# Sequence changes in a minibinder against an XRE family regulator

The target was a DNA-binding XRE family transcriptional regulator from Bacteroidota.

Target sequence: MTKEELKNKIGKRIVELRTQKGWNQSDLARACGKDRQAMEKLENGKVNPTLYTLQEVASALEISLSELINF

Starting binder sequence: DTVTIEFTVPGSAFGEPDDEEDGTATATYDSETNTVTFTVTRDGDTISFTVDYDELLKHPEKAFIVLGVLPPERAEYALSELIRKIEQ

Modelled complex:
Amino acid sequence: MTKEELKNKIGKRIVELRTQKGWNQSDLARACGKDRQAMEKLENGKVNPTLYTLQEVASALEISLSELINF
Amino acid sequence: DTVTIEFTVPGSAFGEPDDEEDGTATATYDSETNTVTFTVTRDGDTISFTVDYDELLKHPEKAFIVLGVLPPERAEYALSELIRKIEQ
Repeated sequence: MTKEELKNKIGKRIVELRTQKGWNQSDLARACGKDRQAMEKLENGKVNPTLYTLQEVASALEISLSELINF
Repeated sequence: DTVTIEFTVPGSAFGEPDDEEDGTATATYDSETNTVTFTVTRDGDTISFTVDYDELLKHPEKAFIVLGVLPPERAEYALSELIRKIEQ
């Protein structure tokens, strides 16, 4: 799996999980303390997320980091 | 019962170039659950996650996505060390 494919899968996983919670992109961005543009880049695989970013997203979604990356 | 390796995570993996601080990671295999737990520590902060060992072997880049600024060769080296110790 390439890095680009991996970034896309992470983004898609985040969208899947927030949608299950009934949240739009802005809802998740606010919960993470990020602006919407930063969240959009993350969800669309345009950035390589850091450990801190993934942990913040997982915490906002009320799941473990293990669950977030389980794709 | 458990096998642990330790490796360095470059400061850039944490979002900024930071010449002062590399982090330390451990990968611990637990034979009872067949899982590997990654624990990454930097400056007193700790992040941990667990991956099935079989999934790790199939898609090592997924585990190292969170360590995801590691060059693939470092990720492969860390995995090779873990496997070697497990099979020892």

All structures and effects on binding were computed, and none was measured.

## Round 1: Ala75Arg

After Ala75Arg, the binder was predicted to bind about as well as the starting design. Position 75, in the binder's third helix, made no stable contact with the target as either alanine or arginine, so the added length and charge apparently found no partner. The starting design remained the current lead.

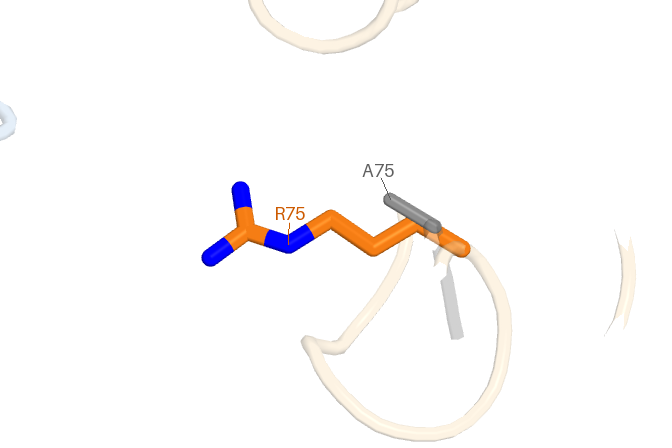
Ala75Arg is shown with the old side chain in gray and the new one in orange; target residues, blue in close-ups, are too distant to appear here. These views use one predicted model apiece and draw its polar contacts as dashes; the discussion ignores those that don't recur across predictions.

## Round 2: Phe49Tyr

With Phe49Tyr in the sequence, computed affinity was essentially unchanged. Phe49, on the binder's fourth strand, lay against target Leu65 and Ile69. Tyrosine kept those contacts and also reached target Ser66. Elsewhere, binder Ile65 gained contact with target Ile69, while binder Lys62 stopped packing against target Phe71. The shared aromatic ring probably did the useful work, and the change was not kept.

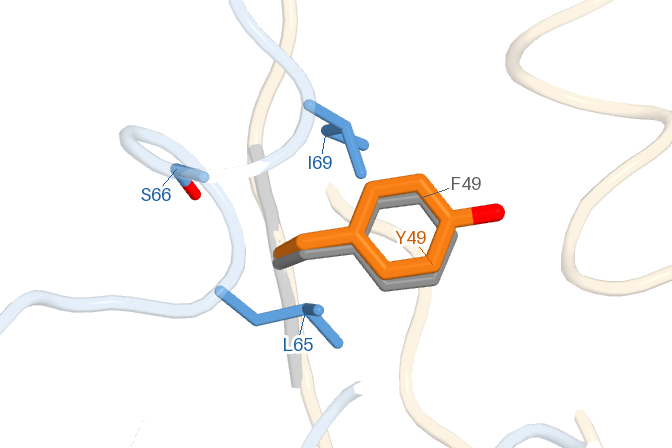
Phe49Tyr is shown with target Leu65, Ser66 and Ile69.

## Round 3: Arg74Lys and Ile83Lys

For the binder carrying Arg74Lys and Ile83Lys, modelled association with the target was on par with the current lead. Both positions lay in the binder's third helix, and neither engaged the target consistently before or after substitution. Neither change was carried forward.

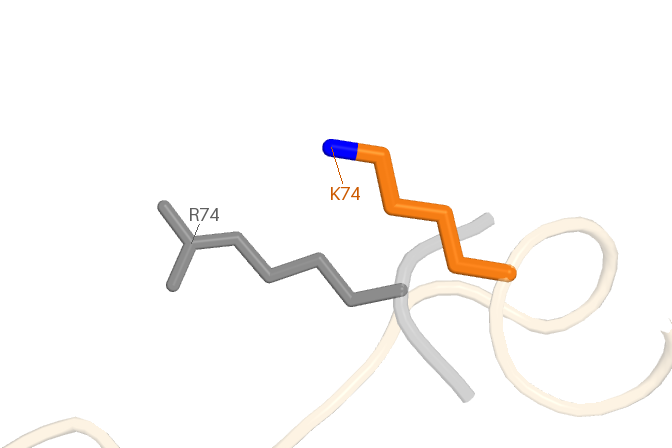
Arg74Lys is shown, with no target residue near enough to draw.

## Round 4: Val69Glu and Leu70Asp

Together, Val69Glu and Leu70Asp were expected to improve binding. The original hydrophobic residues sat in a binder loop and had no persistent contact with the target. Glu69 had none either, while Asp70 just grazed target Lys3.

Negative charge near that lysine plausibly supplied an electrostatic attraction, although so light a contact explained little, and the paired test could not assign the gain to either change. Both entered the current lead.

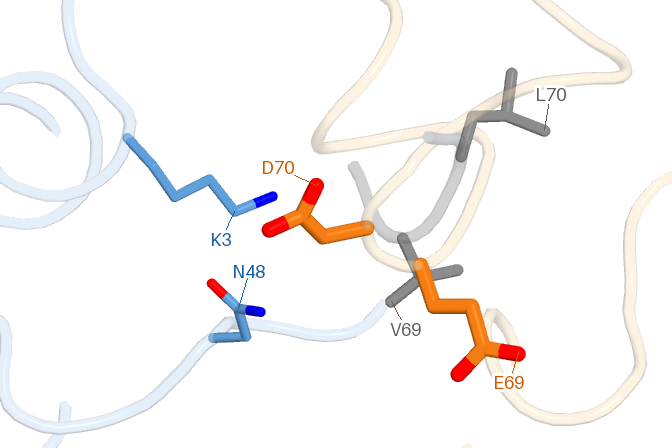
Val69Glu and Leu70Asp are shown with target Lys3 and Asn48.

## Round 5: Arg42His

Applied to the current lead, Arg42His yielded a tighter predicted binder. Arg42, on the binder's third strand, had only brushed target Tyr52. Histidine packed against that tyrosine and hydrogen-bonded with it, including through the backbone. Binder Asp45 also came to rest against Tyr52, while binder Phe14 lost a contact with target Leu51.

The compact imidazole ring, which can donate or accept hydrogen bonds, probably suited this site better than the long, flexible arginine. His42 was retained.

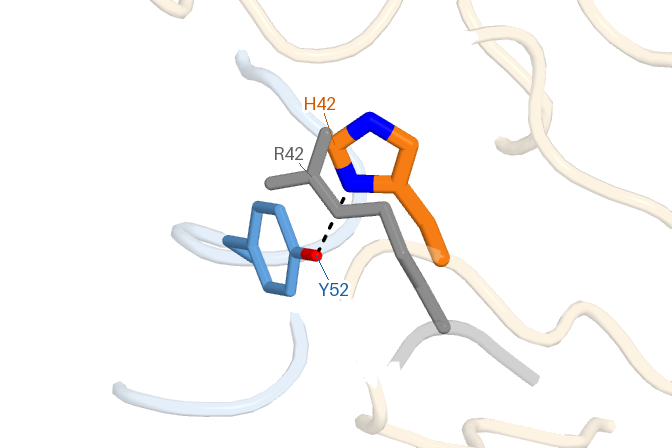
Arg42His is shown beside target Tyr52.

## Round 6: Asp45Ser and Asp70His

After Asp45Ser and Asp70His, the binder was predicted to bind more loosely. On the binder's fourth strand, Ser45 still lay against target Tyr52. In the current lead, binder Asp70 formed a salt bridge with target Lys3, whereas His70 had no lasting contact. Binder Glu69 gained packing with target Asn48, but binder Lys62 and Val66 lost theirs with target Phe71 and Leu54, respectively.

Loss of the charge pair was a likely cause, though a cost from Ser45 could not be excluded. Both changes were discarded.

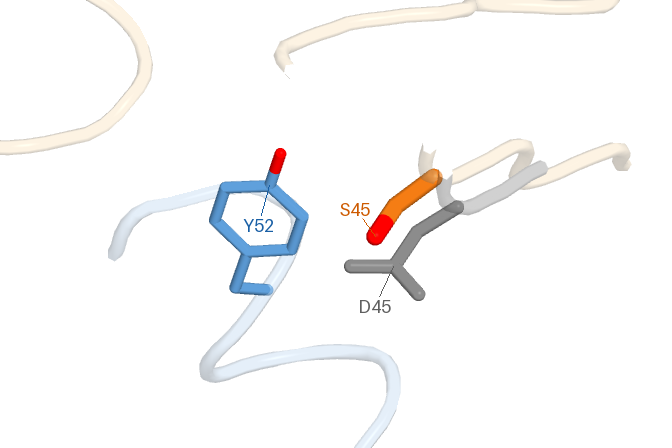
Asp45Ser is shown beside target Tyr52.

## Round 7: Val51Ile

Once Val51Ile was in the sequence, predicted affinity was higher. Val51, on the binder's fourth strand, had made no stable contact, whereas isoleucine reached target Ile69. The extra carbon presumably closed a gap at a hydrophobic patch already touched by binder Phe49 and Val66, while preserving the β-branching that suits a strand. Ile51 joined the current lead.

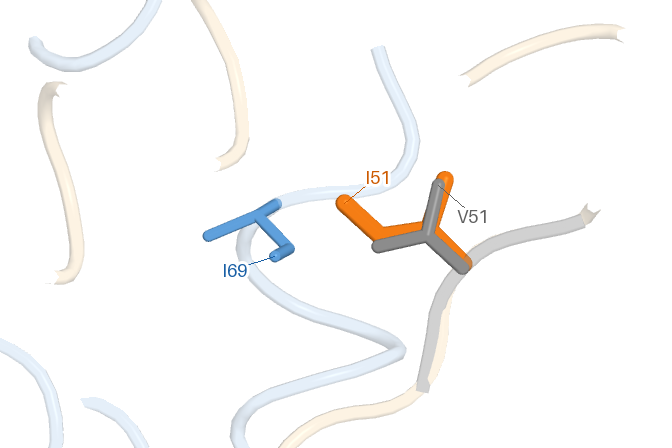
Val51Ile is shown beside target Ile69.

## Round 8: Val66Ile

For the binder carrying Val66Ile, computed association was disfavored relative to the current lead. In the binder's second helix, valine and isoleucine both contacted target Leu54 and Ile69, and the variant added packing between binder His42 and target Tyr52. These contacts did not explain the decline. One possibility was that valine already filled the available space, so that an extra carbon caused crowding. Val66 was kept.

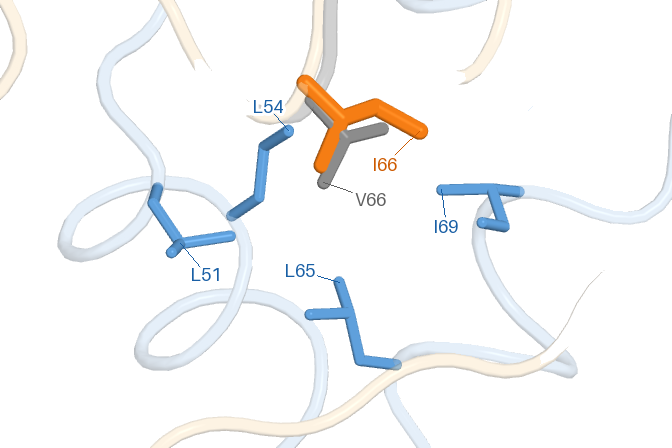
Val66Ile is shown among target Leu51, Leu54, Leu65 and Ile69.

## Round 9: Ile47Tyr

Ile47Tyr was expected to weaken binding substantially. Ile47, on the binder's fourth strand, nestled against target Leu51, Tyr52 and Gln55, and tyrosine touched the same residues. However, binder His42 lost its backbone hydrogen bond with target Tyr52, and binder Asp45 lost its packing there. The bulkier ring may have disturbed the neighboring interactions even as it kept its own partners. The change was rejected.

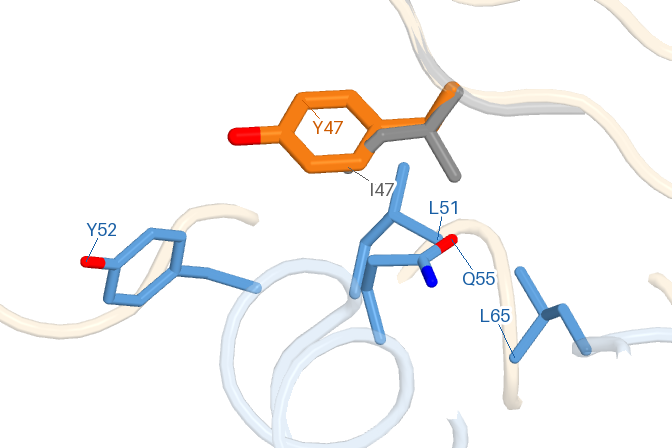
Ile47Tyr is shown among target Leu51, Tyr52, Gln55 and Leu65.

## Round 10: His42Gln and Glu61Trp

Applied together, His42Gln and Glu61Trp yielded a far looser binder in the predictions. Gln42 lost the histidine's hydrogen bonds with target Tyr52 and found no stable replacement. In the binder's second helix, Trp61 kept the glutamate's contacts with target Met1 and Leu6 and added Phe71.

The effects spread further. Binder Ala13 gained a backbone-to-backbone hydrogen bond with target Leu51, and binder Val66 shifted from target Leu54 to Leu51. Binder Lys62 lost its packing with target Phe71, and binder Asp70 lost its salt bridge. The missing polar interactions probably outweighed the new contacts, but the two changes could not be judged separately. Neither was kept.

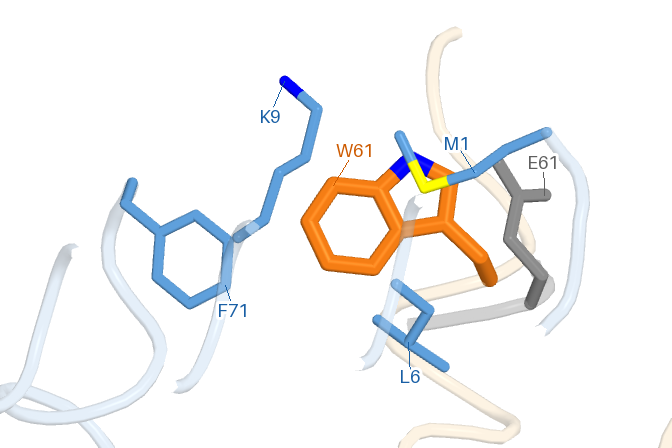
Glu61Trp is shown with target Met1, Leu6, Lys9 and Phe71.

## Round 11: Ile65Val

After Ile65Val, the binder was predicted to hold the target less tightly. Ile65, in the binder's second helix, rested on target Leu6 and Ile10, as did valine, so no lost partner accounted for the result. The shorter side chain may have covered this hydrophobic surface less completely. Ile65 stayed in the current lead.

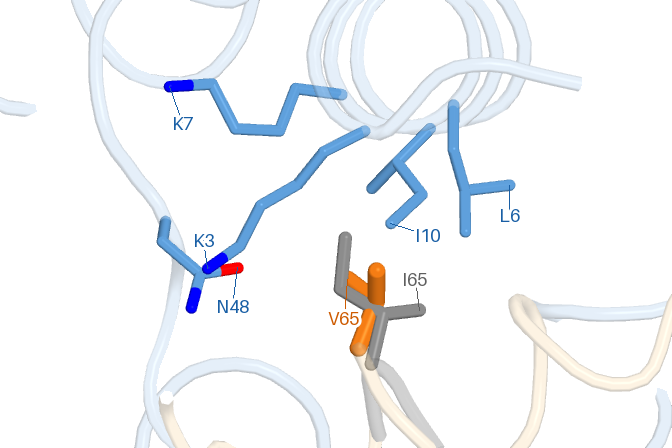
Ile65Val is shown with target Lys3, Leu6, Lys7, Ile10 and Asn48.

## Round 12: Asp70Arg

With Asp70Arg in the binder loop, computed affinity was much lower. The salt bridge with target Lys3 gave way to a glancing contact. New packing of binder His59 against target Met1 and binder Glu69 against target Asn48 did not compensate.

Reversing the charge probably turned attraction into repulsion. This single change supported a role for the acidic side chain, consistent with rounds 4 and 6, and Asp70 was retained.

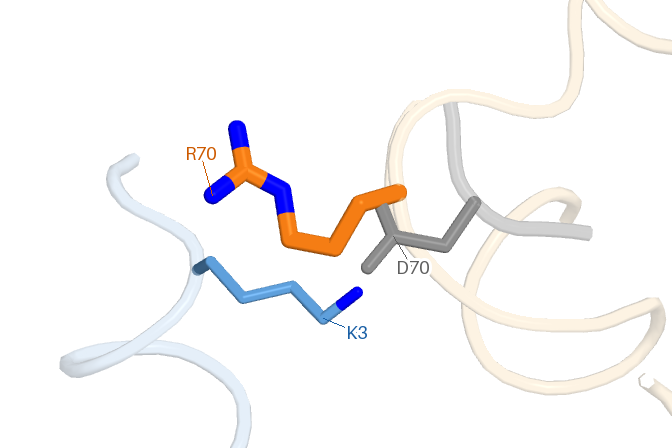
Asp70Arg is shown beside target Lys3.

## Round 13: His42Val

For the binder carrying His42Val, modelled association was strongly disfavored relative to the current lead. Valine made only marginal contact with target Tyr52, and the hydrogen bonds disappeared, although binder Phe14 regained contact with target Leu51. A short, nonpolar side chain apparently lacked both the reach and the polar atoms this site favored. The change was dropped.

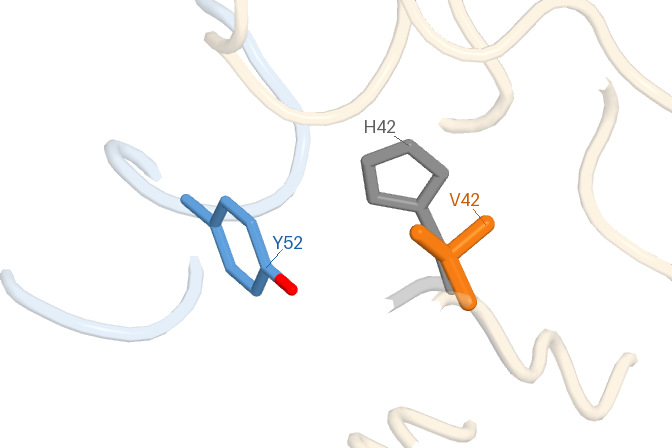
His42Val is shown beside target Tyr52.

## Round 14: His42Phe and Asp45Asn

The combination of His42Phe and Asp45Asn was expected to weaken binding greatly. Binder Phe42 preserved the backbone hydrogen bond with target Tyr52 but not the side-chain bond, and binder Asn45 only skimmed the tyrosine that aspartate had packed against.

Phenylalanine lacks histidine's ring nitrogens, so the result suggested that an aromatic ring alone was insufficient, although Asn45 may have shared responsibility. The current lead was unchanged.

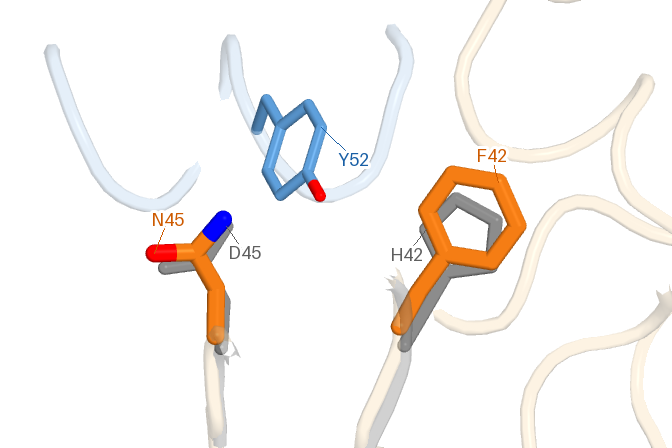
His42Phe and Asp45Asn are shown with target Tyr52.

## Round 15: Ile51Leu

Ile51Leu yielded a binder predicted to be about equivalent to the current lead. From the binder's fourth strand, leucine contacted target Ile69 as isoleucine had. Taken with round 7, this suggested that hydrophobic reach beyond that of valine mattered more than the position of the branch. Isoleucine was left in place.

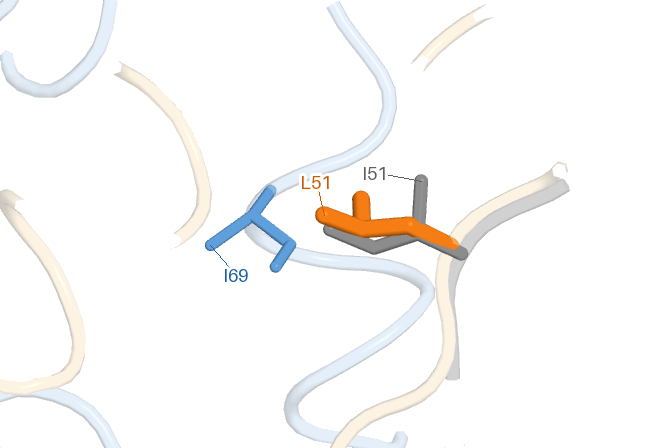
Ile51Leu is shown beside target Ile69.

## Round 16: His42Arg

After His42Arg, which restored the starting residue, the binder was predicted to bind far more loosely. Arginine again only brushed target Tyr52, the hydrogen bonds were lost, and binder Asp45 no longer lay against the tyrosine. Target Leu51 gained a backbone hydrogen bond with binder Ala13 and packing with binder Phe14, but these evidently fell short of replacing the interactions at Tyr52. The result agreed with round 5, and His42 was kept.

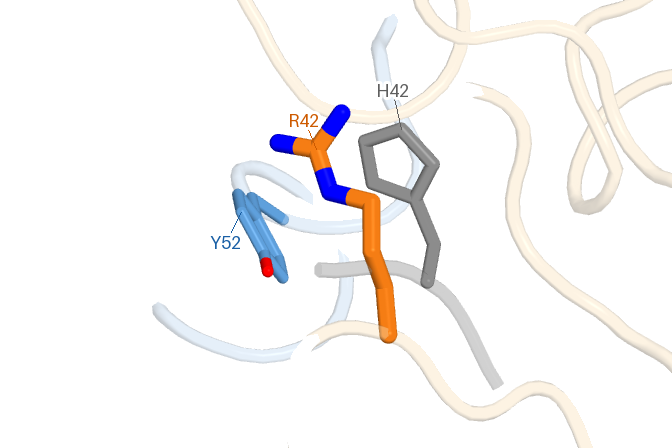
His42Arg is shown beside target Tyr52.

## Final design: Arg42His, Val51Ile, Val69Glu and Leu70Asp

The best design combined the changes from rounds 4, 5 and 7. It was predicted to bind far better than the starting design, and its interface was modelled with confidence.

Final binder sequence: DTVTIEFTVPGSAFGEPDDEEDGTATATYDSETNTVTFTVTHDGDTISFTIDYDELLKHPEKAFIVLGEDPPERAEYALSELIRKIEQ

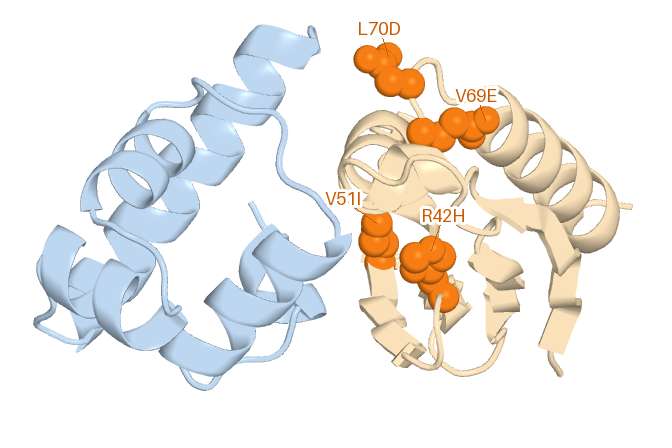
The final complex is shown with the target in pale blue, the binder in pale orange and the side chains that differ from the start as orange spheres.

## What the predictions favored against this target

The predictions favored closely sized hydrophobic side chains across the binder's sheet and second helix. Binder Val40 and Ile47 covered target Leu51, binder Phe49, Ile51 and Val66 gathered around target Ile69, and binder Ile65 met target Leu6 and Ile10. Binder position 51 did better with isoleucine or leucine than with valine, and position 49 accepted phenylalanine or tyrosine.

Among polar residues, the predictions favored histidine at binder position 42, hydrogen-bonded with target Tyr52, which binder Phe14, Asp45 and Ile47 also contacted. They also favored an acidic loop, with binder Asp70 opposite target Lys3. Binder Thr50 and Lys62 hydrogen-bonded with target Ser66 and Phe71, respectively, and binder Glu61 lay against target Met1 and Leu6, but the preferences of these positions were not isolated.

The changes to avoid, by predicted binding, were replacing His42, placing a positive charge at position 70, enlarging Ile47 to tyrosine or Val66 to isoleucine, and shortening Ile65 to valine. Changes at the noncontacting positions tried in the binder's third helix offered no predicted benefit.